Side-chain edits to a minibinder against a tetratricopeptide repeat protein

A phenylalanine on a helix near the amino terminus is the most distinctive residue of this site, which also includes a second phenylalanine and loops bearing tyrosine and aspartate. The target was a tetratricopeptide repeat protein from Bacteroidota, and the binder a helical protein of 70 residues. All structures and binding outcomes described here came from calculation, and none was measured.

Target sequence: MNTPPTRLQQLLAFYDADPNDAFTIYALATEYRAQEPEKAWGYYEKLLAEHPDYVGTYYHAGKLLEQFDKKNEAEKVYRTGLVVARKAGQQHAASELMQALNACLGLDYEDD

Starting binder sequence: QKLSFAELIEELERKAEIAKKQGSNSPEIKSGIRFAEKQLKKLKKSEDDDEEKLIYTAETLLEIFAKMIQ

Computed backbone of the complex, before any changes:
């Protein structure tokens, strides 16, 4: 070993050791989000499938789908996240998801 | 200056305790606390291994946990 591992390499090692840990999956998605959005999507997709109660996923997954020009899929993710957030009593997350959903649908827009 | 391994572990433990008091109602924070505690146990057991790797691992955990809190 000539150099210490990067943060990404460390996160990947954590993931290899426990690929079902929701926090590790979320941290990897966050690490990839800016520079490799398709890889970030893969980890958000895993969270949606395997940890649907992980409320933080829905906002970012929906925003990423809009970035991919997949508004219909983003709408579905936001609506699901809103139900999950409300069930969990997560008022702030629910408010953010509602705002994102309305923006995605064009319902919060008032042009002159 | 860089912190020693022992100092990094103390800082991580302190941040985990603060987050536990602040974030008990968030699944993301709860899962992050459990993850950090699990890795802390592993780091304490391997204390006499490659010190550079242990310090780097502890620094990485601090960065991840800091992002989770704020």
């Amino acid at each position: 070993m000539n150099t210490p591992p990067t943060r990404l390499q460390q996160l990947l090692a954590f993931y290899d050791a426990d690929p079902n840990d929701a926090f590790t999956i979320y941290a990897l998605a966050t690490e990839y989000r800016a520079q490799e959005p398709e890889k970030a999507w893969g980890y958000y997709e895993k969270l949606l499938a395997e940890h649907p109660d992980y409320v933080g996923t829905y906002y970012h997954a929906g925003k990423l789908l809009e970035q991919f020009d997949k508004k219909n899929e983003a709408e579905k993710v936001y609506r699901t996240g809103l139900v999950v957030a409300r069930k969990a009593g997560q008022q702030h997350a629910a408010s953010e998801l509602m705002q994102a959903l309305n923006a995605c649908l064009g319902l919060d827009y008032e042009d002159d | 200056q860089k912190l020693s391994f022992a100092e990094l572990i103390e800082e991580l433990e302190r941040k985990a305790e603060i987050a536990k008091k602040q974030g008990s109602n968030s699944p993301e924070i709860k899962s992050g606390i459990r993850f950090a505690e699990k890795q802390l146990k592993k780091l304490k057991k391997s204390e006499d291994d490659d010190e550079e790797k242990l310090i780097y691992t502890a620094e990485t955990l601090l960065e991840i946990f800091a992002k989770m809190i704020q």

The starting design, which the calculation could not place reliably on the target, served as the initial running best. Edited positions always belong to the binder.

The first design put alanine in place of Ile64, in the third helix, and predicted affinity decreased. Alanine offers much less nonpolar surface, but neither version had a dependable pose from which to read a cause.

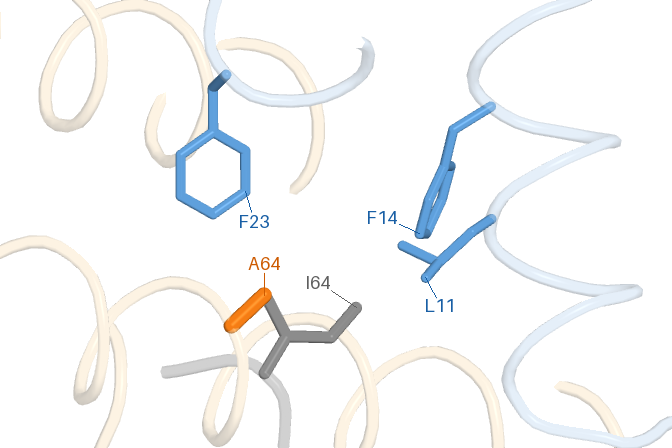
Alanine in place of Ile64 near target Leu11, Phe14 and Phe23, with the old side chain gray, the new one orange and target residues blue. Throughout, dashed lines are the polar contacts of just the one model drawn; only those that persist from model to model count as bonds in the text.

Threonine in place of Ser31, in the second helix, was predicted to be harmless. The threonine rested against target Ala22, Phe23 and Tyr54, yet these contacts brought no clear advantage, and the edit was not kept.

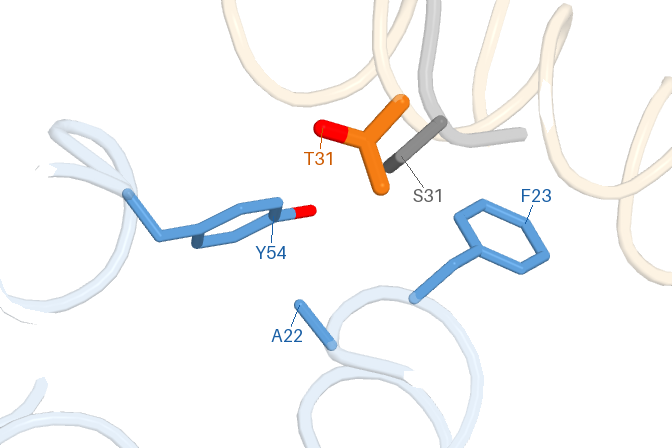
Threonine in place of Ser31, with target Ala22, Phe23 and Tyr54.

Threonine in place of the loop residue Asn25, together with leucine in place of Tyr56 in the third helix, left predicted affinity about level. Thr25 grazed target Gln90 and Leu56 lay against target Pro4 and Pro5, but the starting design remained the running best.

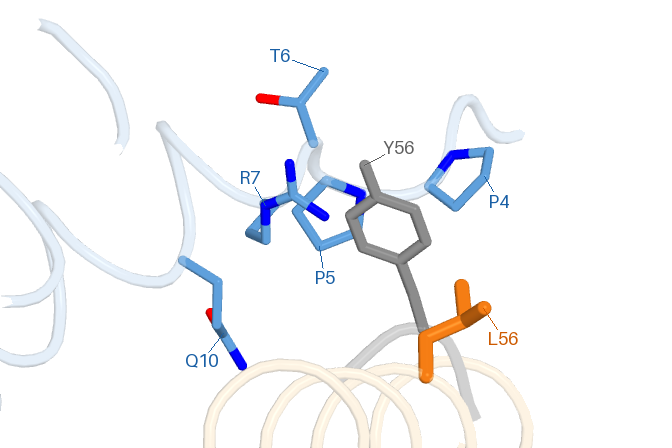
Leucine in place of Tyr56, with target Pro4, Pro5, Arg7 and Gln10.

Isoleucine in place of both Phe35, in the second helix, and Leu61, in the third, was disfavored by the calculation. The pair removed an aromatic ring and added branching close to the backbone, though no trustworthy pose showed whether either mattered.

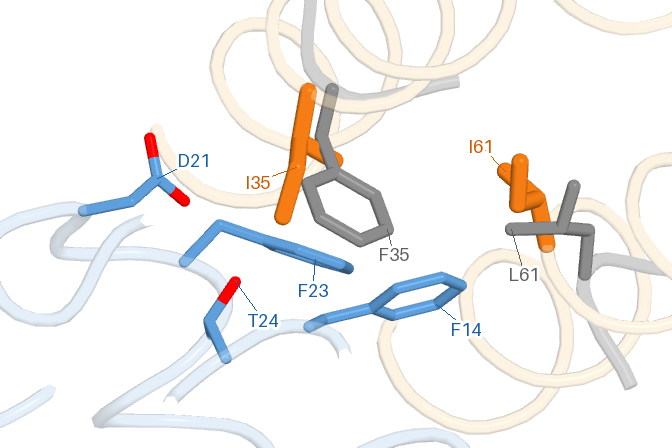
Isoleucine in place of Phe35 and Leu61, with target Phe14, Asp21, Phe23 and Thr24.

Lysine in place of Glu28 and methionine in place of Gln39 gave a predicted loss. These second-helix edits reversed a charge and removed a polar amide, and the binder's placement stayed too uncertain to explain the result.

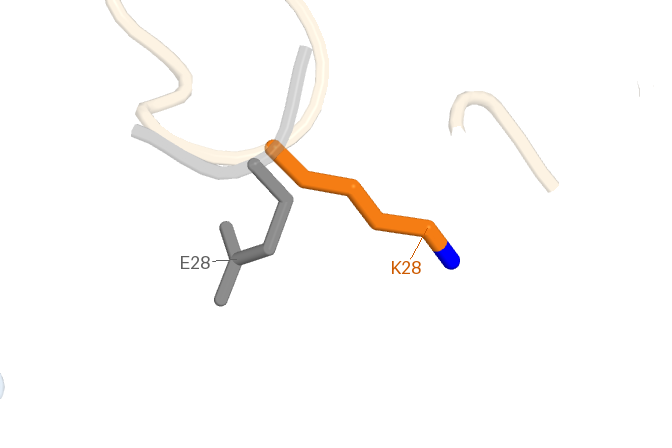
Lysine in place of Glu28, with the old binder laid onto the new pose and no target residue near enough to draw.

Histidine in place of Ser26, in the loop before the second helix, made little predicted difference. The larger side chain did not settle the binder on the target and was left behind.

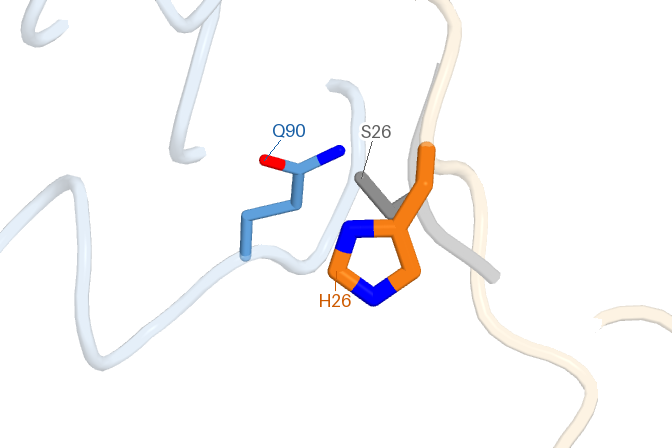
Histidine in place of Ser26, with target Gln90.

Arginine in place of both Ser31 and the third-helix residue Lys67 was predicted to be harmful. The design gained bulk and positive charge, but had no reliable contacts to account for the decline.

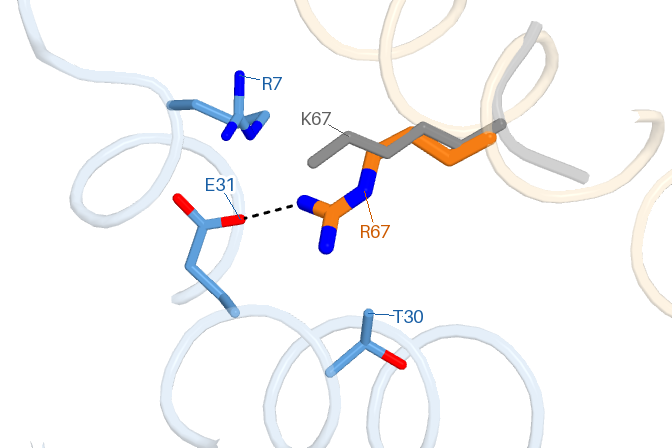
Arginine in place of Lys67, with target Arg7, Thr30 and Glu31.

With threonine in place of Gln39 and glutamine in place of Glu63, in the third helix, predicted affinity decreased. Neither the shorter side chain nor the lost charge could be blamed, since the pose was still unresolved.

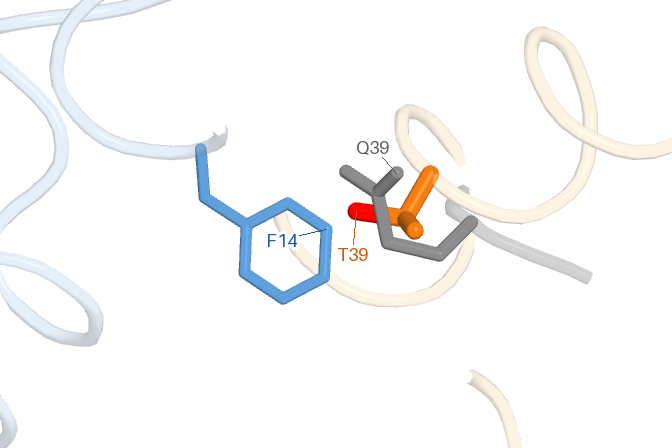
Threonine in place of Gln39, with target Phe14.

The calculation was indifferent to glutamate in place of Ser31 combined with leucine in place of Met68, near the end of the third helix. No dependable interface emerged, and the running best was unchanged.

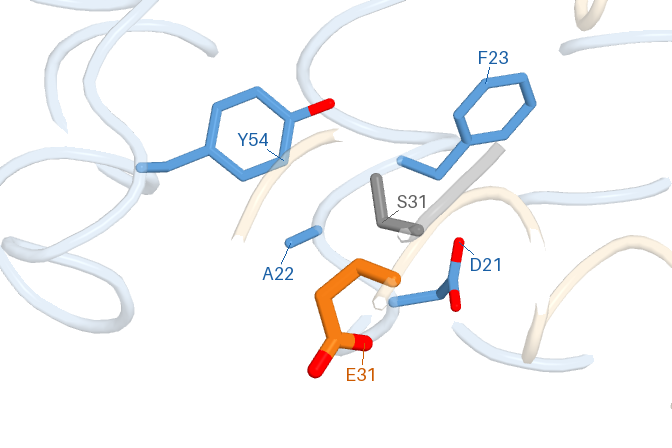
Glutamate in place of Ser31, with target Asp21, Ala22, Phe23 and Tyr54.

Valine in place of Pro27, at the start of the second helix, was predicted to stabilize the complex, and this design became the running best. The binder now had a defined pose, in which Val27 lay against target Tyr54 and hydrogen-bonded through its backbone to target Gln90. Proline lacks a backbone amide hydrogen and restricts the chain, so its removal may have let this end of the helix meet the target's loops.

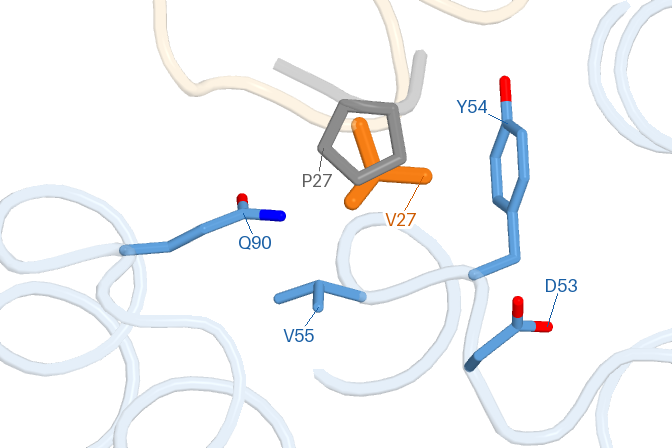
Valine in place of Pro27, with target Asp53, Tyr54, Val55 and Gln90.

Aspartate in place of Glu28 produced a large predicted loss. The glutamate had rested on target Tyr54 and Gly56 and hydrogen-bonded to the backbone of that glycine, whereas with aspartate the pose became unreliable. The charge was the same, which pointed to reach: a side chain shorter by one methylene probably could not bring its carboxylate to the target backbone.

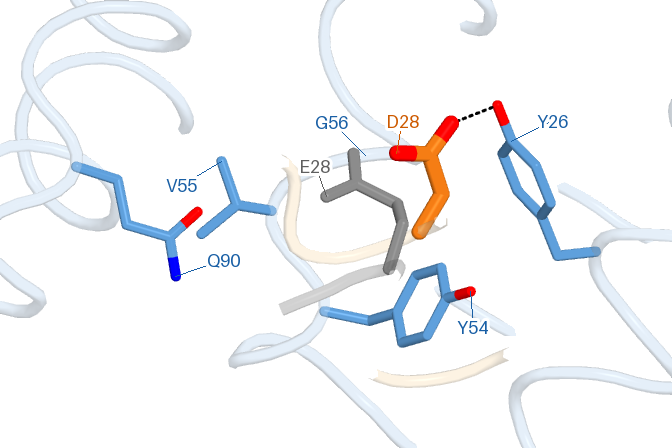
Aspartate in place of Glu28, with target Tyr54, Val55, Gly56 and Gln90.

Arginine in place of Lys38, in the second helix, and valine in place of Thr57, in the third, were together disfavored by the calculation. Lysine had formed a salt bridge with target Asp18, while arginine paired with target Asp21 instead. Threonine had lain against target Phe14, while valine only brushed target Gln10. Either shift could have been responsible.

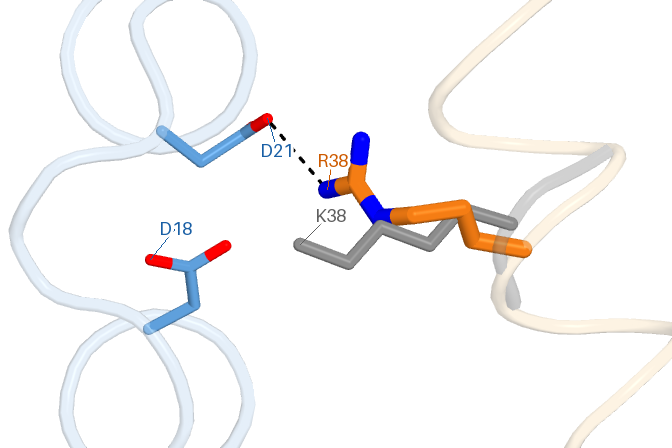
Arginine in place of Lys38, with target Asp18 and Asp21.

Glutamate in place of Gln39 with isoleucine in place of Thr57 was predicted to destabilize the complex severely. Both original residues had touched target Phe14, and the variant lost its defined pose. A negative charge beside the ring, or crowding by the larger isoleucine, might have explained this.

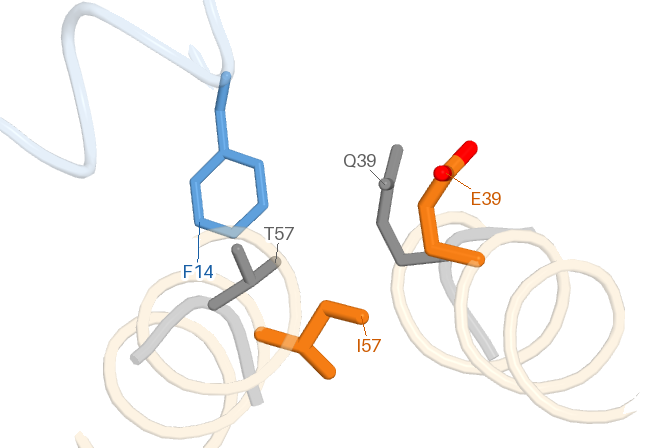
Isoleucine in place of Thr57 and glutamate in place of Gln39 near target Phe14, with the variant laid onto the earlier design's pose.

Threonine in place of Val27 left predicted affinity essentially unchanged. Similar in shape to valine, it kept the contact with target Tyr54 and also hydrogen-bonded to target Gln90, while binder Glu28 gained a contact with target Tyr26. The position seemed to accept either small branched residue, and valine was retained.

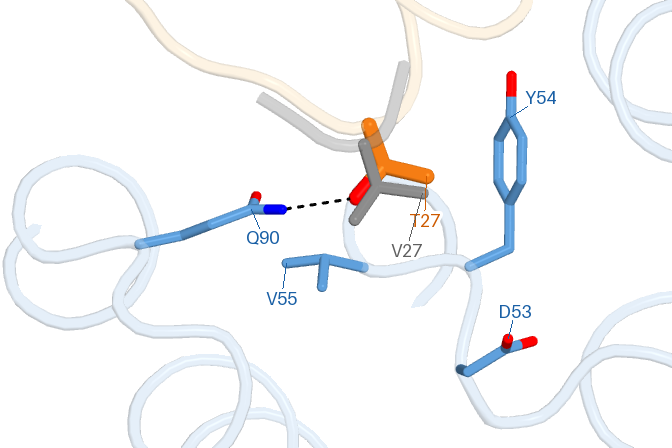
Threonine in place of Val27, with target Asp53, Tyr54, Val55 and Gln90.

When threonine in place of Val27 was joined by aspartate in place of Glu28, predicted affinity decreased sharply. The pose that had held these positions against target Tyr54, Gly56 and Gln90 was no longer dependable. Threonine alone had been tolerated and aspartate alone had not, so the shortened acid was the likely cause.

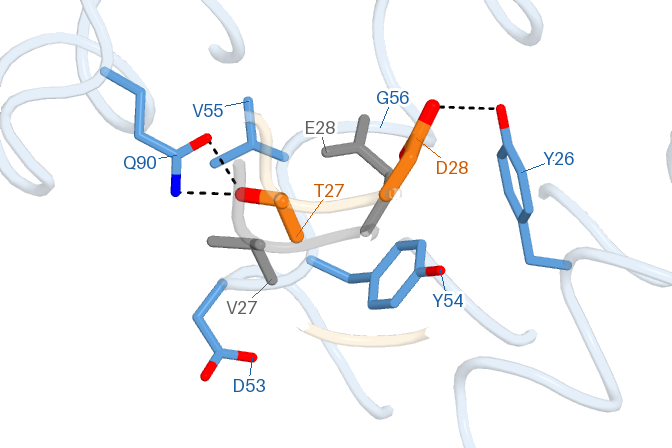
Aspartate in place of Glu28 and threonine in place of Val27, with target Tyr54, Gly56 and Gln90.

Glycine in place of Ser31 and methionine in place of Phe35 were strongly disfavored by the calculation. Serine had only skimmed target Phe23 and Tyr54, but Phe35 had nestled against target Phe14 and Phe23, and the variant could not be placed reliably. Methionine may have substituted poorly among these rings, or glycine may have loosened the helix.

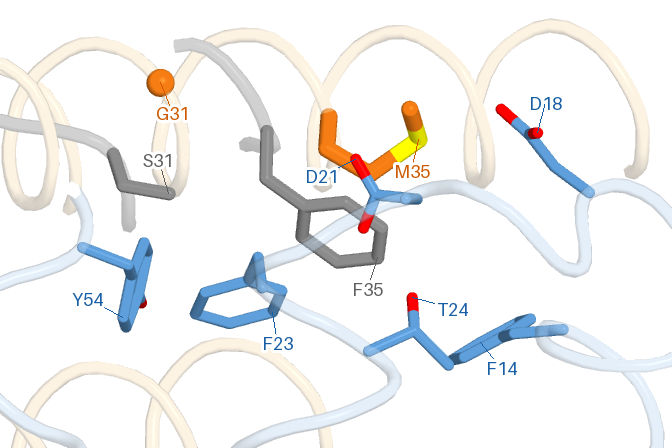
Methionine in place of Phe35 and glycine in place of Ser31, with target Phe14, Phe23 and Tyr54.

Tyrosine in place of Ser31 with leucine in place of Ile64 gave a large predicted gain, and both edits entered the running best. Where serine had made only glancing contact, tyrosine lay against target Ala22, Asp53 and Tyr54 and hydrogen-bonded to target His51 and Asp53. Leu64 kept isoleucine's contact with target Phe23 but not that with Leu11. Elsewhere, binder Tyr56 gained a backbone hydrogen bond to target Gln10, and binder Val27 left target Tyr54. A ring with a polar tip plausibly filled space that serine could not, although the tyrosine was never tested alone.

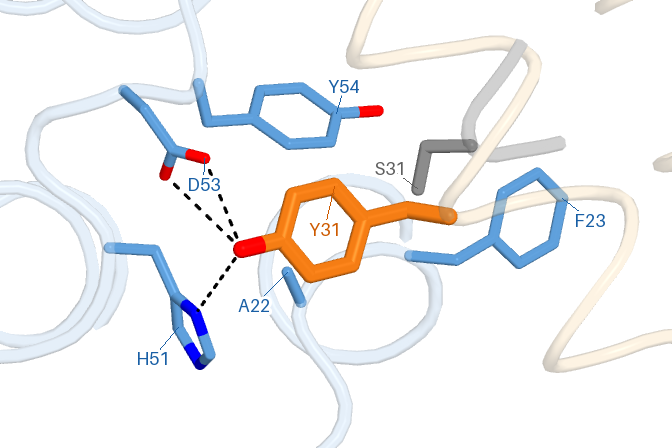
Tyrosine in place of Ser31, with target Ala22, His51, Asp53 and Tyr54.

Valine in place of Leu61 with glutamate in place of Lys67 was predicted to be helpful, and the pair was carried forward. Valine touched target Phe14 as leucine had. Lysine had had no lasting partner on the target, whereas glutamate formed a salt bridge with target Arg7. Binder Glu28 gained contact with target Val55 and binder Leu64 with target Arg7, while binder Tyr31 no longer rested on target Asp53, nor binder Phe35 on target Asp21. Charge pairing offered a reasonable explanation, but the valine may also have contributed.

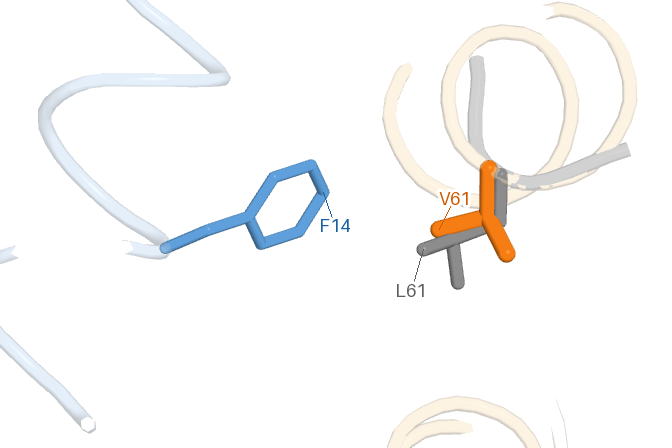
Valine in place of Leu61, with target Phe14.

This last design was the best overall. It carried Val27, Tyr31, Val61, Leu64 and Glu67, had a confidently modelled interface, and was predicted to bind far better than the start.

Final binder sequence: QKLSFAELIEELERKAEIAKKQGSNSVEIKYGIRFAEKQLKKLKKSEDDDEEKLIYTAETVLELFAEMIQ

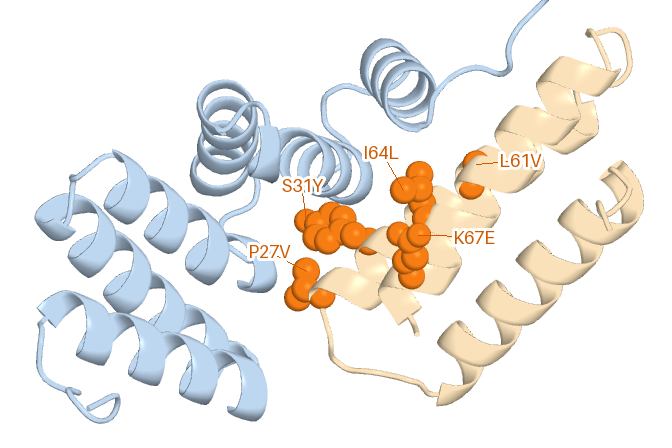
The whole final complex, with the target pale blue, the binder pale orange and side chains that differ from the start as orange spheres.

The predictions favored a binder that covered the target's two phenylalanines with closely fitted side chains. Binder Phe35 touched both, Gln39, Thr57 and Val61 surrounded target Phe14, and Leu64 and Met68 met target Phe23, with Leu64 also reaching target Leu11. An aromatic ring at position 35, a neutral amide at 39, threonine at 57 and a sizeable aliphatic residue at 64 appeared the safest choices, though most of this evidence came from paired edits.

Toward the target's loops, the calculation favored a small branched residue at binder position 27 and a full-length glutamate at 28, which in the final model hydrogen-bonded to the backbone of target Val55 and Gly56 and to Gln90. It favored tyrosine at 31, against target His51 and Tyr54, in combination with Leu64. Polar contacts completed the interface: binder Lys38 with target Asp18, binder Glu67 with target Arg7, binder Thr57 and Thr60 with target Gln10, and binder Asn25 with the backbone of target Ala88.

The clearest things to avoid, on these predictions, were proline at binder position 27 and aspartate at 28. Less certainly, the calculation argued against glycine or arginine at 31, against giving up the ring at 35, and against replacing Gln39 or Thr57 beside target Phe14.